The target was an RNA polymerase sigma-70 region 2 domain-containing protein.

Target sequence: MSRFQKNTTRKEAFKEIIDNYSRKLYCFLRKLGIDHEDIDELIQDVFLKLWRTEIFKSAIDLALYHLTAMHAMVFLEKAMVQVNGLTSKELMIIILKDQEEFNLTQIAQIMTSSVDEIRRIFEWACLRSINRIYKISKYGTHA

Starting nanobody, numbered sequentially along the chain: QVQLVESGGGLVQPGRSLRLSCAASGYSFAALILAWYRQAPGKQRELVASIVFFGSPEYADSVKGRFTISRDNGKNTVYLQMNSLKPEDTAVYYCNVEGNEYWGQGTQVTVSS

In silico complex, binder last:
């Protein structure tokens, strides 16, 4: 039928993507320490970019997390927030691995890096975090 | 600021081949998704082919088996090898990076006898 009917069906399918991923991406960005006002704008930009790509269906998860991670890295680097001695990239990789439960191959795709590079960063960040987590859990060093 | 430069278009006879290239710059990371689009006169821009960073290429049905997309990850460069060209492939061809709202000038491909 007409382009209008195609566009309506595409909008309905895209709304389902928004409904399925908005909360997940919001929570991911909160774990990175990004303020809730910035998150709303960031998520809108991500979905607009996804809509414009018209990507073939098989890559939606990785595309959403890649676009979100790229936008979040800008915020993290601009804010210069100190996060337990971790760089923004180290924090991103730890959150993707431990909180979002991606494997290192998927993280390499999300971060557009080699698997070997992601593995090295993750392993070093874990060693540093183990020392910090041990100190935090023993003494409750929130002060 | 992403910058996109398409090249390699031209006027060719049906059945011939062309190879398009596109360089993208202004990113600090290699792009995950690179894609080619085309716009024929009086029609909307349509997706032709896409390729992810480590991934398998995907194609519109109208070009499967004739076109091949490839990428150079170190340079954020994407290529489109177009074989067995038909008059229906006549269009301005554009590349894009991850749905970036900026488009280049495109490169004209004209297939005519």
């Amino acid at each position: 039928m007409s382009r209008f009917q195609k566009n309506t069906t595409r909008k309905e399918a895209f709304k389902e993507i928004i409904d399925n991923y908005s909360r997940k991406l919001y929570c991911f960005l909160r774990k990175l320490g990004i303020d809730h006002e910035d998150i709303d704008e960031l998520i809108q930009d991500v979905f607009l970019k996804l809509w414009r790509t018209e990507i073939f269906k098989s890559a939606i998860d990785l595309a959403l997390y890649h676009l979100t991670a790229m936008h979040a890295m800008v915020f993290l680097e601009k804010a210069m927030v100190q996060v337990n001695g971790l760089t923004s990239k180290e924090l991103m990789i730890i959150i993707l691995k431990d909180q979002e439960e991606f494997n290192l191959t998927q993280i390499a795709q999300i971060m557009t890096s080699s698997v070997d590079e992601i593995r090295r960063i993750f392993e070093w960040a874990c060693l540093r975090s183990i020392n910090r987590i041990y100190k935090i859990s023993k003494y409750g060093t929130h002060a | 600021q992403v910058q996109l430069v398409e090249s390699g278009g031209g006027l060719v006879q049906p059945g011939r081949s062309l190879r398009l290239s596109c360089a993208a710059s202004g990113y600090s990371f290699a792009a995950l998704i690179l894609a080619w689009y085309r716009q024929a006169p009086g029609k909307q821009r349509e997706l032709v082919a896409s390729i992810v960073f480590f991934g398998s290429p995907e194609y519109a049905d109208s070009v499967k088996g004739r076109f091949t997309i490839s990428r150079d990850n170190g340079k954020n460069t994407v290529y489109l090898q177009m074989n067995s060209l038909k008059p229906e492939d006549t269009a301005v061809y554009y590349c894009n990076v991850e749905g970036n709202e900026y488009w280049g000038q495109g490169t004209q491909v004209t297939v005519s006898s």

All structures and binding effects described here were computed rather than measured.

## Mutant 1

As a result of F53S + E58Y + E101T, predicted affinity decreased. In the binder's CDR2, Phe53 had rested against target Thr112, while Glu58 had touched target Phe56 and hydrogen-bonded to target Ser58. CDR3 Glu101 had lain against target Arg52. Losing an aromatic ring or either carboxylate could have mattered, but the mutant could not be placed reliably. The starting design remained the baseline.

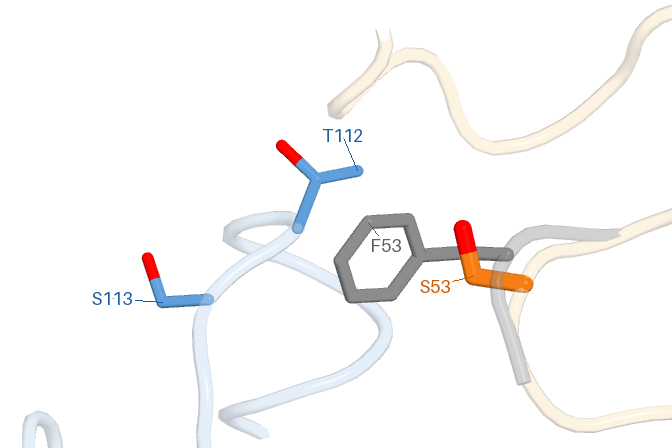
F53S overlaid on the baseline pose near Thr112 and Ser113, with the old side chain gray, the new one orange and target residues blue. Each close-up shows one of several predicted models, with close polar atoms joined by dashes; the description keeps to bonds found in a majority of the models.

## Mutant 2

When edited by Y59R, the nanobody was predicted to bind less strongly. CDR2 Tyr59 had only grazed target Phe56, and the position of the arginine was uncertain. So marginal a contact did not explain the loss. The substitution was dropped.

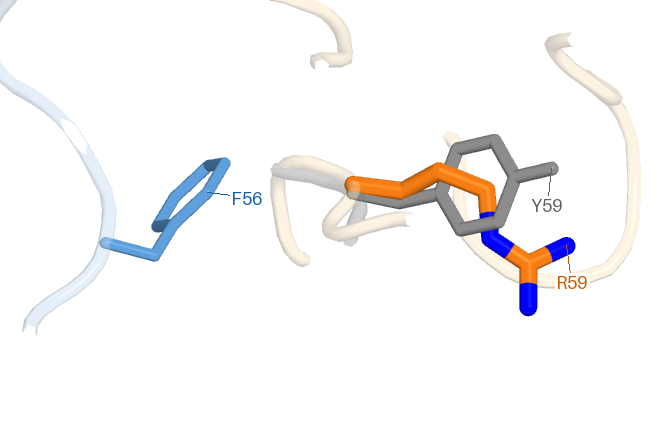
Y59R overlaid on the baseline pose near target Phe56.

## Mutant 3

A31E + F54S + G99L was expected to weaken binding. CDR2 Phe54 had covered target Ala108 and Gln109. CDR1 Ala31 had brushed target Thr112, and CDR3 Gly99 had skirted target Lys49, Arg52 and Thr53. No dependable pose emerged, although serine may have covered too little surface, or the larger residues may have crowded the edges. The baseline stood.

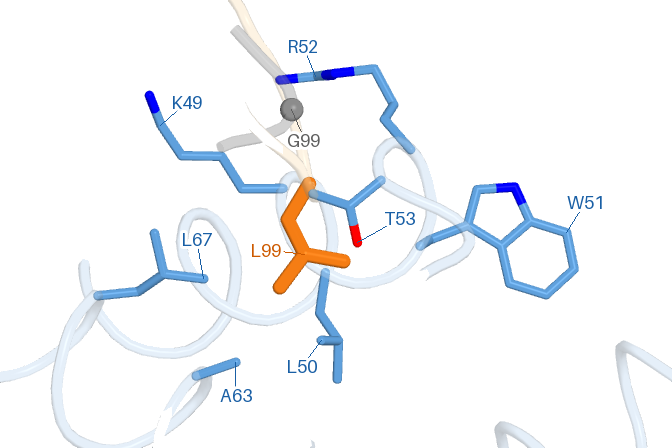
G99L overlaid on the baseline pose near target Lys49, Arg52, Thr53 and Leu67.

## Mutant 4

The L32V + F53M + E101Y mutant was a weaker predicted binder than the baseline and was discarded. CDR1 Leu32 had nestled against target Ala63, His66 and Thr112, a spread that the shorter valine might not span. The binder also lost the ring beside target Thr112 and the acid beside target Arg52. Its placement was uncertain, and no single cause could be assigned.

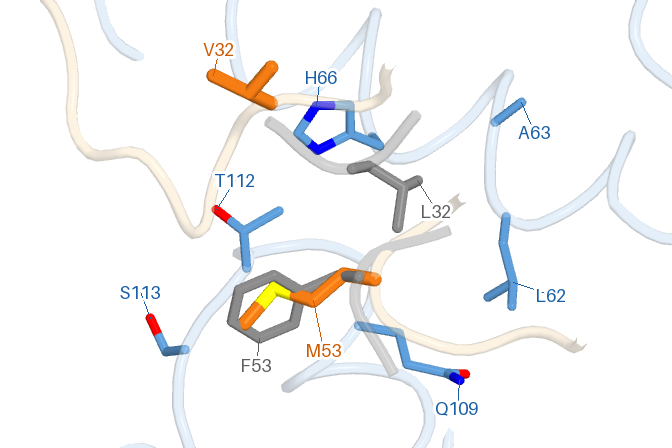
F53M + L32V overlaid on the baseline pose near target Ala63, His66 and Thr112.

## Mutant 5

With L32N + E101W, computed affinity fell. A polar amide replaced the leucine against target Ala63, His66 and Thr112, and a bulky indole replaced the glutamate beside target Arg52. Poorer hydrophobic contact or lost charge complementarity was plausible, though no reliable complex was obtained. Neither substitution was kept.

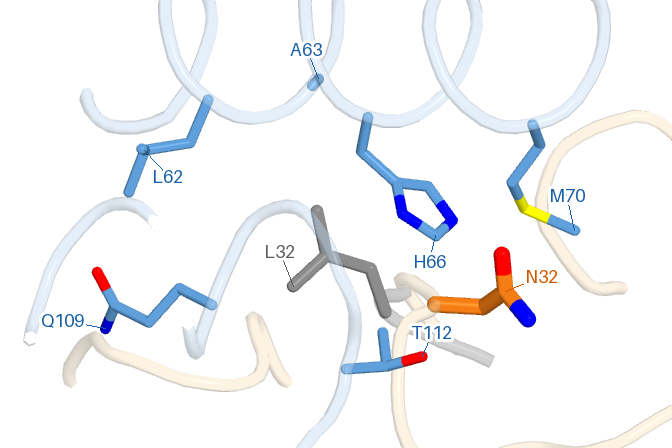
L32N overlaid on the baseline pose near target Ala63, His66 and Thr112.

## Mutant 6

Once given E98D, the nanobody was predicted to bind more strongly. CDR3 Glu98 had hydrogen-bonded to target His66 and lain against both His66 and Leu67. Aspartate kept the hydrogen bond and the Leu67 contact with a shorter side chain. Elsewhere, binder Ile33 gained contact with target Thr53, and framework Tyr37 gained a hydrogen bond to the backbone of target Arg52. The shorter acid may have let the surfaces settle together better. This mutant became the baseline.

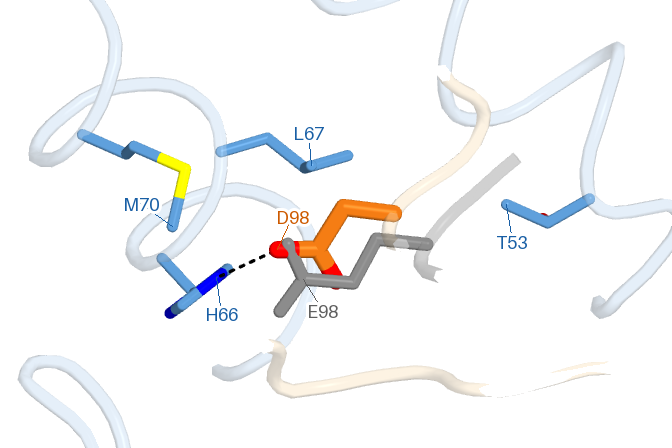
E98D near target Thr53, His66 and Leu67.

## Mutant 7

L32I + F53L + D98T was expected to weaken binding greatly. It removed the carboxylate that bonded to target His66, moved the side-chain branch at binder position 32 and took away the ring against target Thr112. Preserving hydrophobicity at positions 32 and 53 was not enough in this combination, which had no trustworthy pose and was set aside.

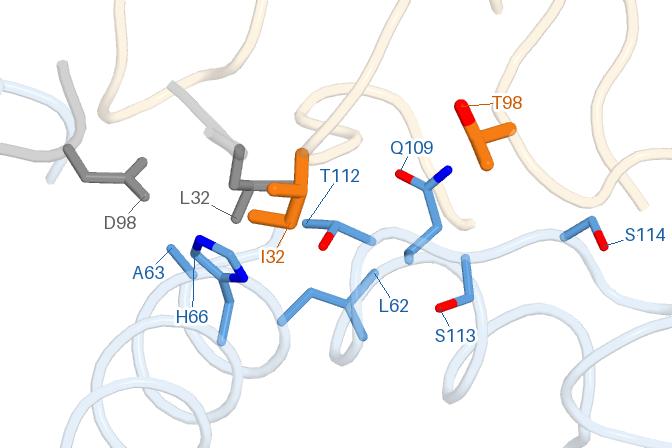
L32I + D98T near target Ala63, His66 and Thr112.

## Mutant 8

The L32F mutant was a weaker predicted binder than the baseline. Leucine had fitted among target Ala63, His66 and Thr112, whereas phenylalanine yielded no reliable arrangement. Because both are hydrophobic, this isolated substitution suggested that size and shape mattered here. Leu32 was retained.

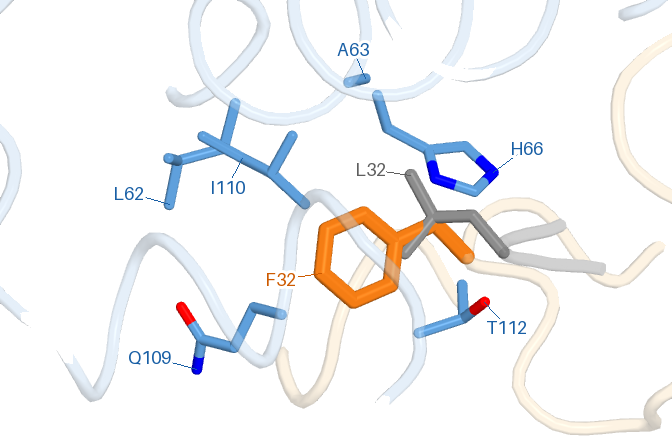
L32F near target Leu62, Ala63, His66 and Thr112.

## Mutant 9

As a result of F29H + D98H, predicted affinity dropped sharply. CDR1 Phe29 had leaned on target His66 and Met70, and binder Asp98 had bonded to that same histidine. The imidazoles offered a more polar ring at one site and no negative charge at the other, possibly disrupting both contacts. The binding mode was unresolved, and the baseline stood.

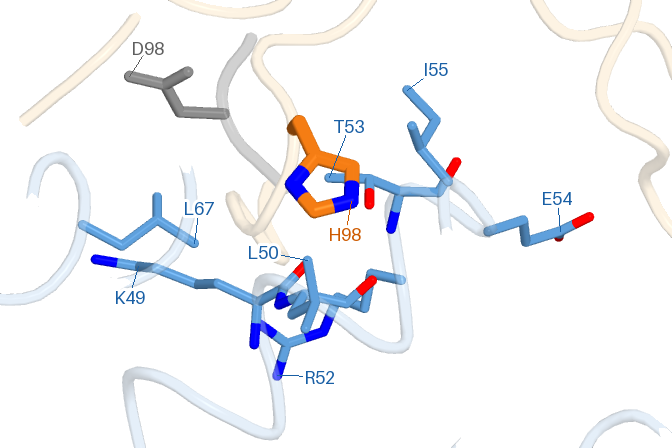
D98H overlaid on the baseline pose near target Arg52, Thr53 and Leu67.

## Mutant 10

When edited by F29Y + A30N, the nanobody was predicted to bind much more strongly. Binder Tyr29 preserved the aromatic contact with target His66 and Met70. Binder Asn30 kept the main-chain hydrogen bond that alanine had made to target Thr112 and added a bond to that residue's backbone. This may have anchored CDR1 more firmly, although the contributions were not separated. Both substitutions entered the baseline.

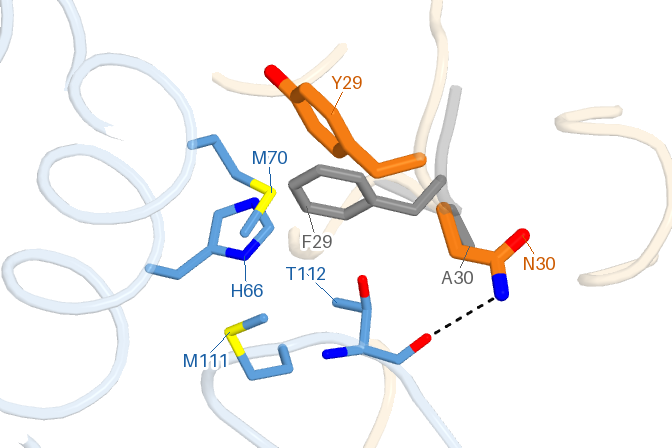
F29Y + A30N near target His66, Met70 and Thr112.

## Mutant 11

N100D was expected to leave binding about as it was. CDR3 Asn100 had made only glancing contact with target Lys49 and Arg52, and aspartate formed a salt bridge with Lys49. At the interface rim, the cost of shedding water may have offset that attraction. The baseline kept Asn100.

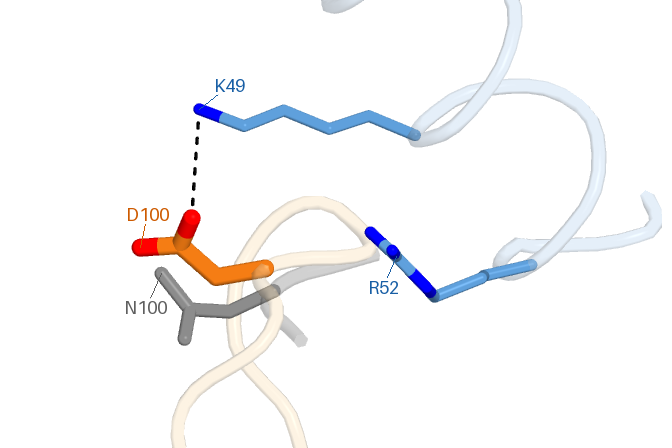
N100D near target Lys49 and Arg52.

## Mutant 12

The Y29I + L32H + F53L mutant was a far weaker predicted binder than the baseline. It lacked the rings that had met target His66, Met70 and Thr112, and it put a polar imidazole in place of the leucine near target Ala63. Any of these could have spoiled the fit, but the modelled placement was too uncertain to tell. None was carried forward.

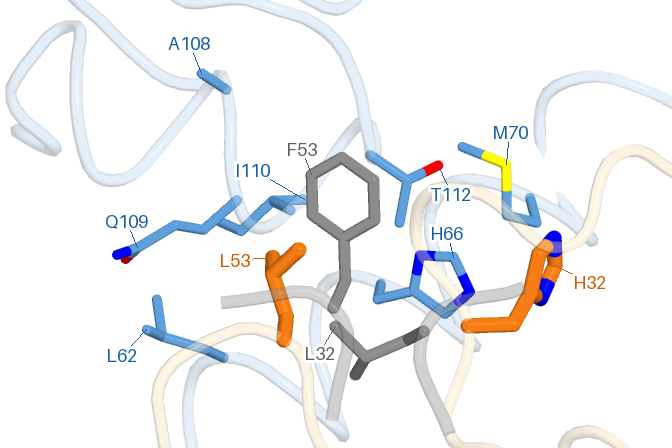
L32H + F53L overlaid on the baseline pose near target Leu62, His66 and Thr112.

## Mutant 13

With Y29F + D98E, computed affinity fell steeply. Binder Phe29 still met target His66 and Met70, and binder Glu98 still bonded to His66 and touched Leu67, now also lying against the histidine. Binder Tyr37 gained a bond to the target Thr53 backbone, and binder Glu101 gained contact with target Arg52. The contacts therefore did not explain the loss, though it agreed with the earlier preference for Asp98. Asn30 could not sustain the gains with both reversions present, and the baseline was unchanged.

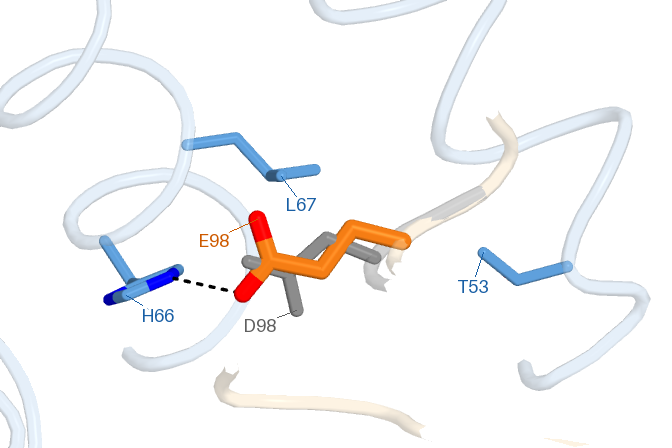
D98E near target Thr53, His66 and Leu67.

## Mutant 14

Once given F53K + G99A + N100G, the nanobody was predicted to bind far less strongly. Binder Gly99 now had a main-chain hydrogen bond to target Arg52, and moving the glycine toward the rim, to position 100, may have reshaped CDR3. Lysine also replaced the ring against target Thr112 with a flexible cation. No credible pose was available to test these explanations, and the mutant was dropped.

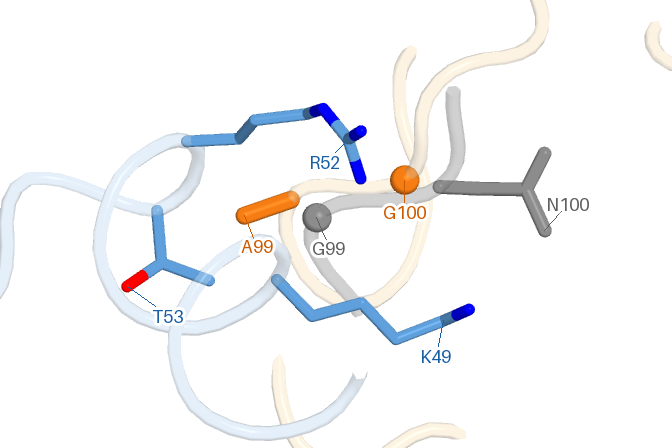
G99A + N100G overlaid on the baseline pose near target Lys49, Arg52 and Thr53.

## Mutant 15

L32K + I33G was expected to weaken binding greatly. Lysine brought a charge to the leucine site among target Ala63, His66 and Thr112, while glycine removed the side chain that had met target Thr53 and Ile55. Together they probably dismantled a hydrophobic patch on CDR1, although the complex could not be modelled with confidence. The baseline stood.

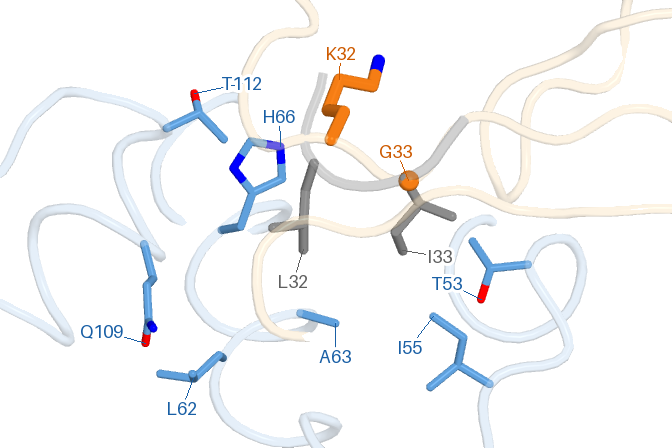
L32K + I33G overlaid on the baseline pose near target Thr53, Ile55, Ala63 and His66.

## Mutant 16

The A31P + V52L + F54Q mutant was a far stronger predicted binder than the baseline. Binder Phe54 had lain against target Ala59, Leu62 and Gln109. Glutamine kept the Gln109 contact and added a hydrogen bond to it through its own main chain. Binder Pro31, like alanine, only brushed target His66 and Thr112, and binder position 52 traded a light touch on target Ile55 for equally light ones on Ala59 and Gln109.

Nearby, binder Leu32 shifted from target Ala63 and Thr112 to Leu62 and Gln109, binder Ile33 reached Ala63, and binder Asn30 lost its added bond to the Thr112 backbone. Proline may have stiffened CDR1 as the loops resettled, but no substitution could be credited alone. All three were kept.

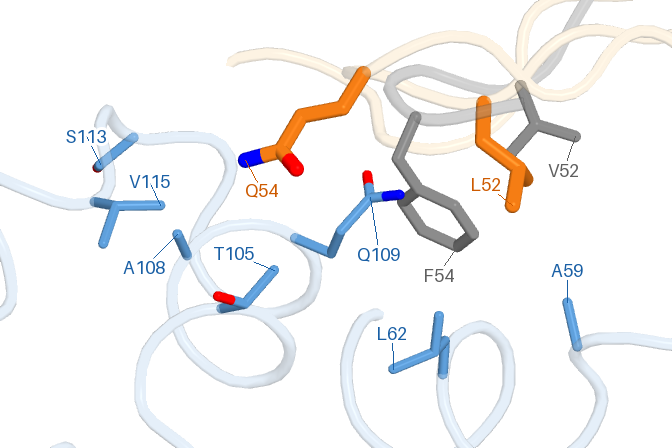
F54Q + V52L near target Ala59, Leu62 and Gln109.

## Final design and target preferences

Mutant 16 was the best design overall. It carried F29Y + A30N + A31P + V52L + F54Q + E98D, had a confidently modelled interface and was predicted to bind far more strongly than the starting nanobody.

Final sequence: QVQLVESGGGLVQPGRSLRLSCAASGYSYNPLILAWYRQAPGKQRELVASILFQGSPEYADSVKGRFTISRDNGKNTVYLQMNSLKPEDTAVYYCNVDGNEYWGQGTQVTVSS

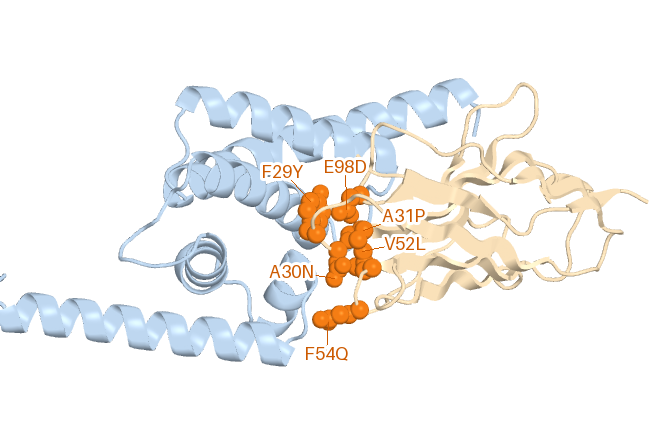
The whole final complex, with the target pale blue, the binder pale orange and side chains that differ from the start shown as orange spheres.

The predictions favored a binder that surrounded target His66 with an aromatic Tyr29, also reaching Met70, a medium-sized aliphatic Leu32, and a short acidic Asp98, also touching Leu67. Hydrophobic Ile33 covered target Ala63. Along target residues 109 to 113, the favored combination was Asn30 and Gln54, which bonded through their main chains to Thr112 and Gln109, and an aromatic Phe53 against Thr112 and Ser113. Pro31 and Leu52 accompanied these with little direct contact.

On the other side, binder Gly99 and Glu101 met target Arg52, and binder Glu58 bonded to target Ser58. Binder Tyr37, Leu47 and Ser50 engaged target residues 53 to 55, although they were never varied.

The predictions argued most directly against phenylalanine at binder position 32, arginine at 59 and the longer acid at 98, and a salt bridge from position 100 brought no clear benefit. Every other replacement of Leu32 or Asp98, and every replacement of Ile33, Phe53, Glu58, Gly99 or Glu101, also fared worse, but only in combinations, so the case for preserving them was less certain.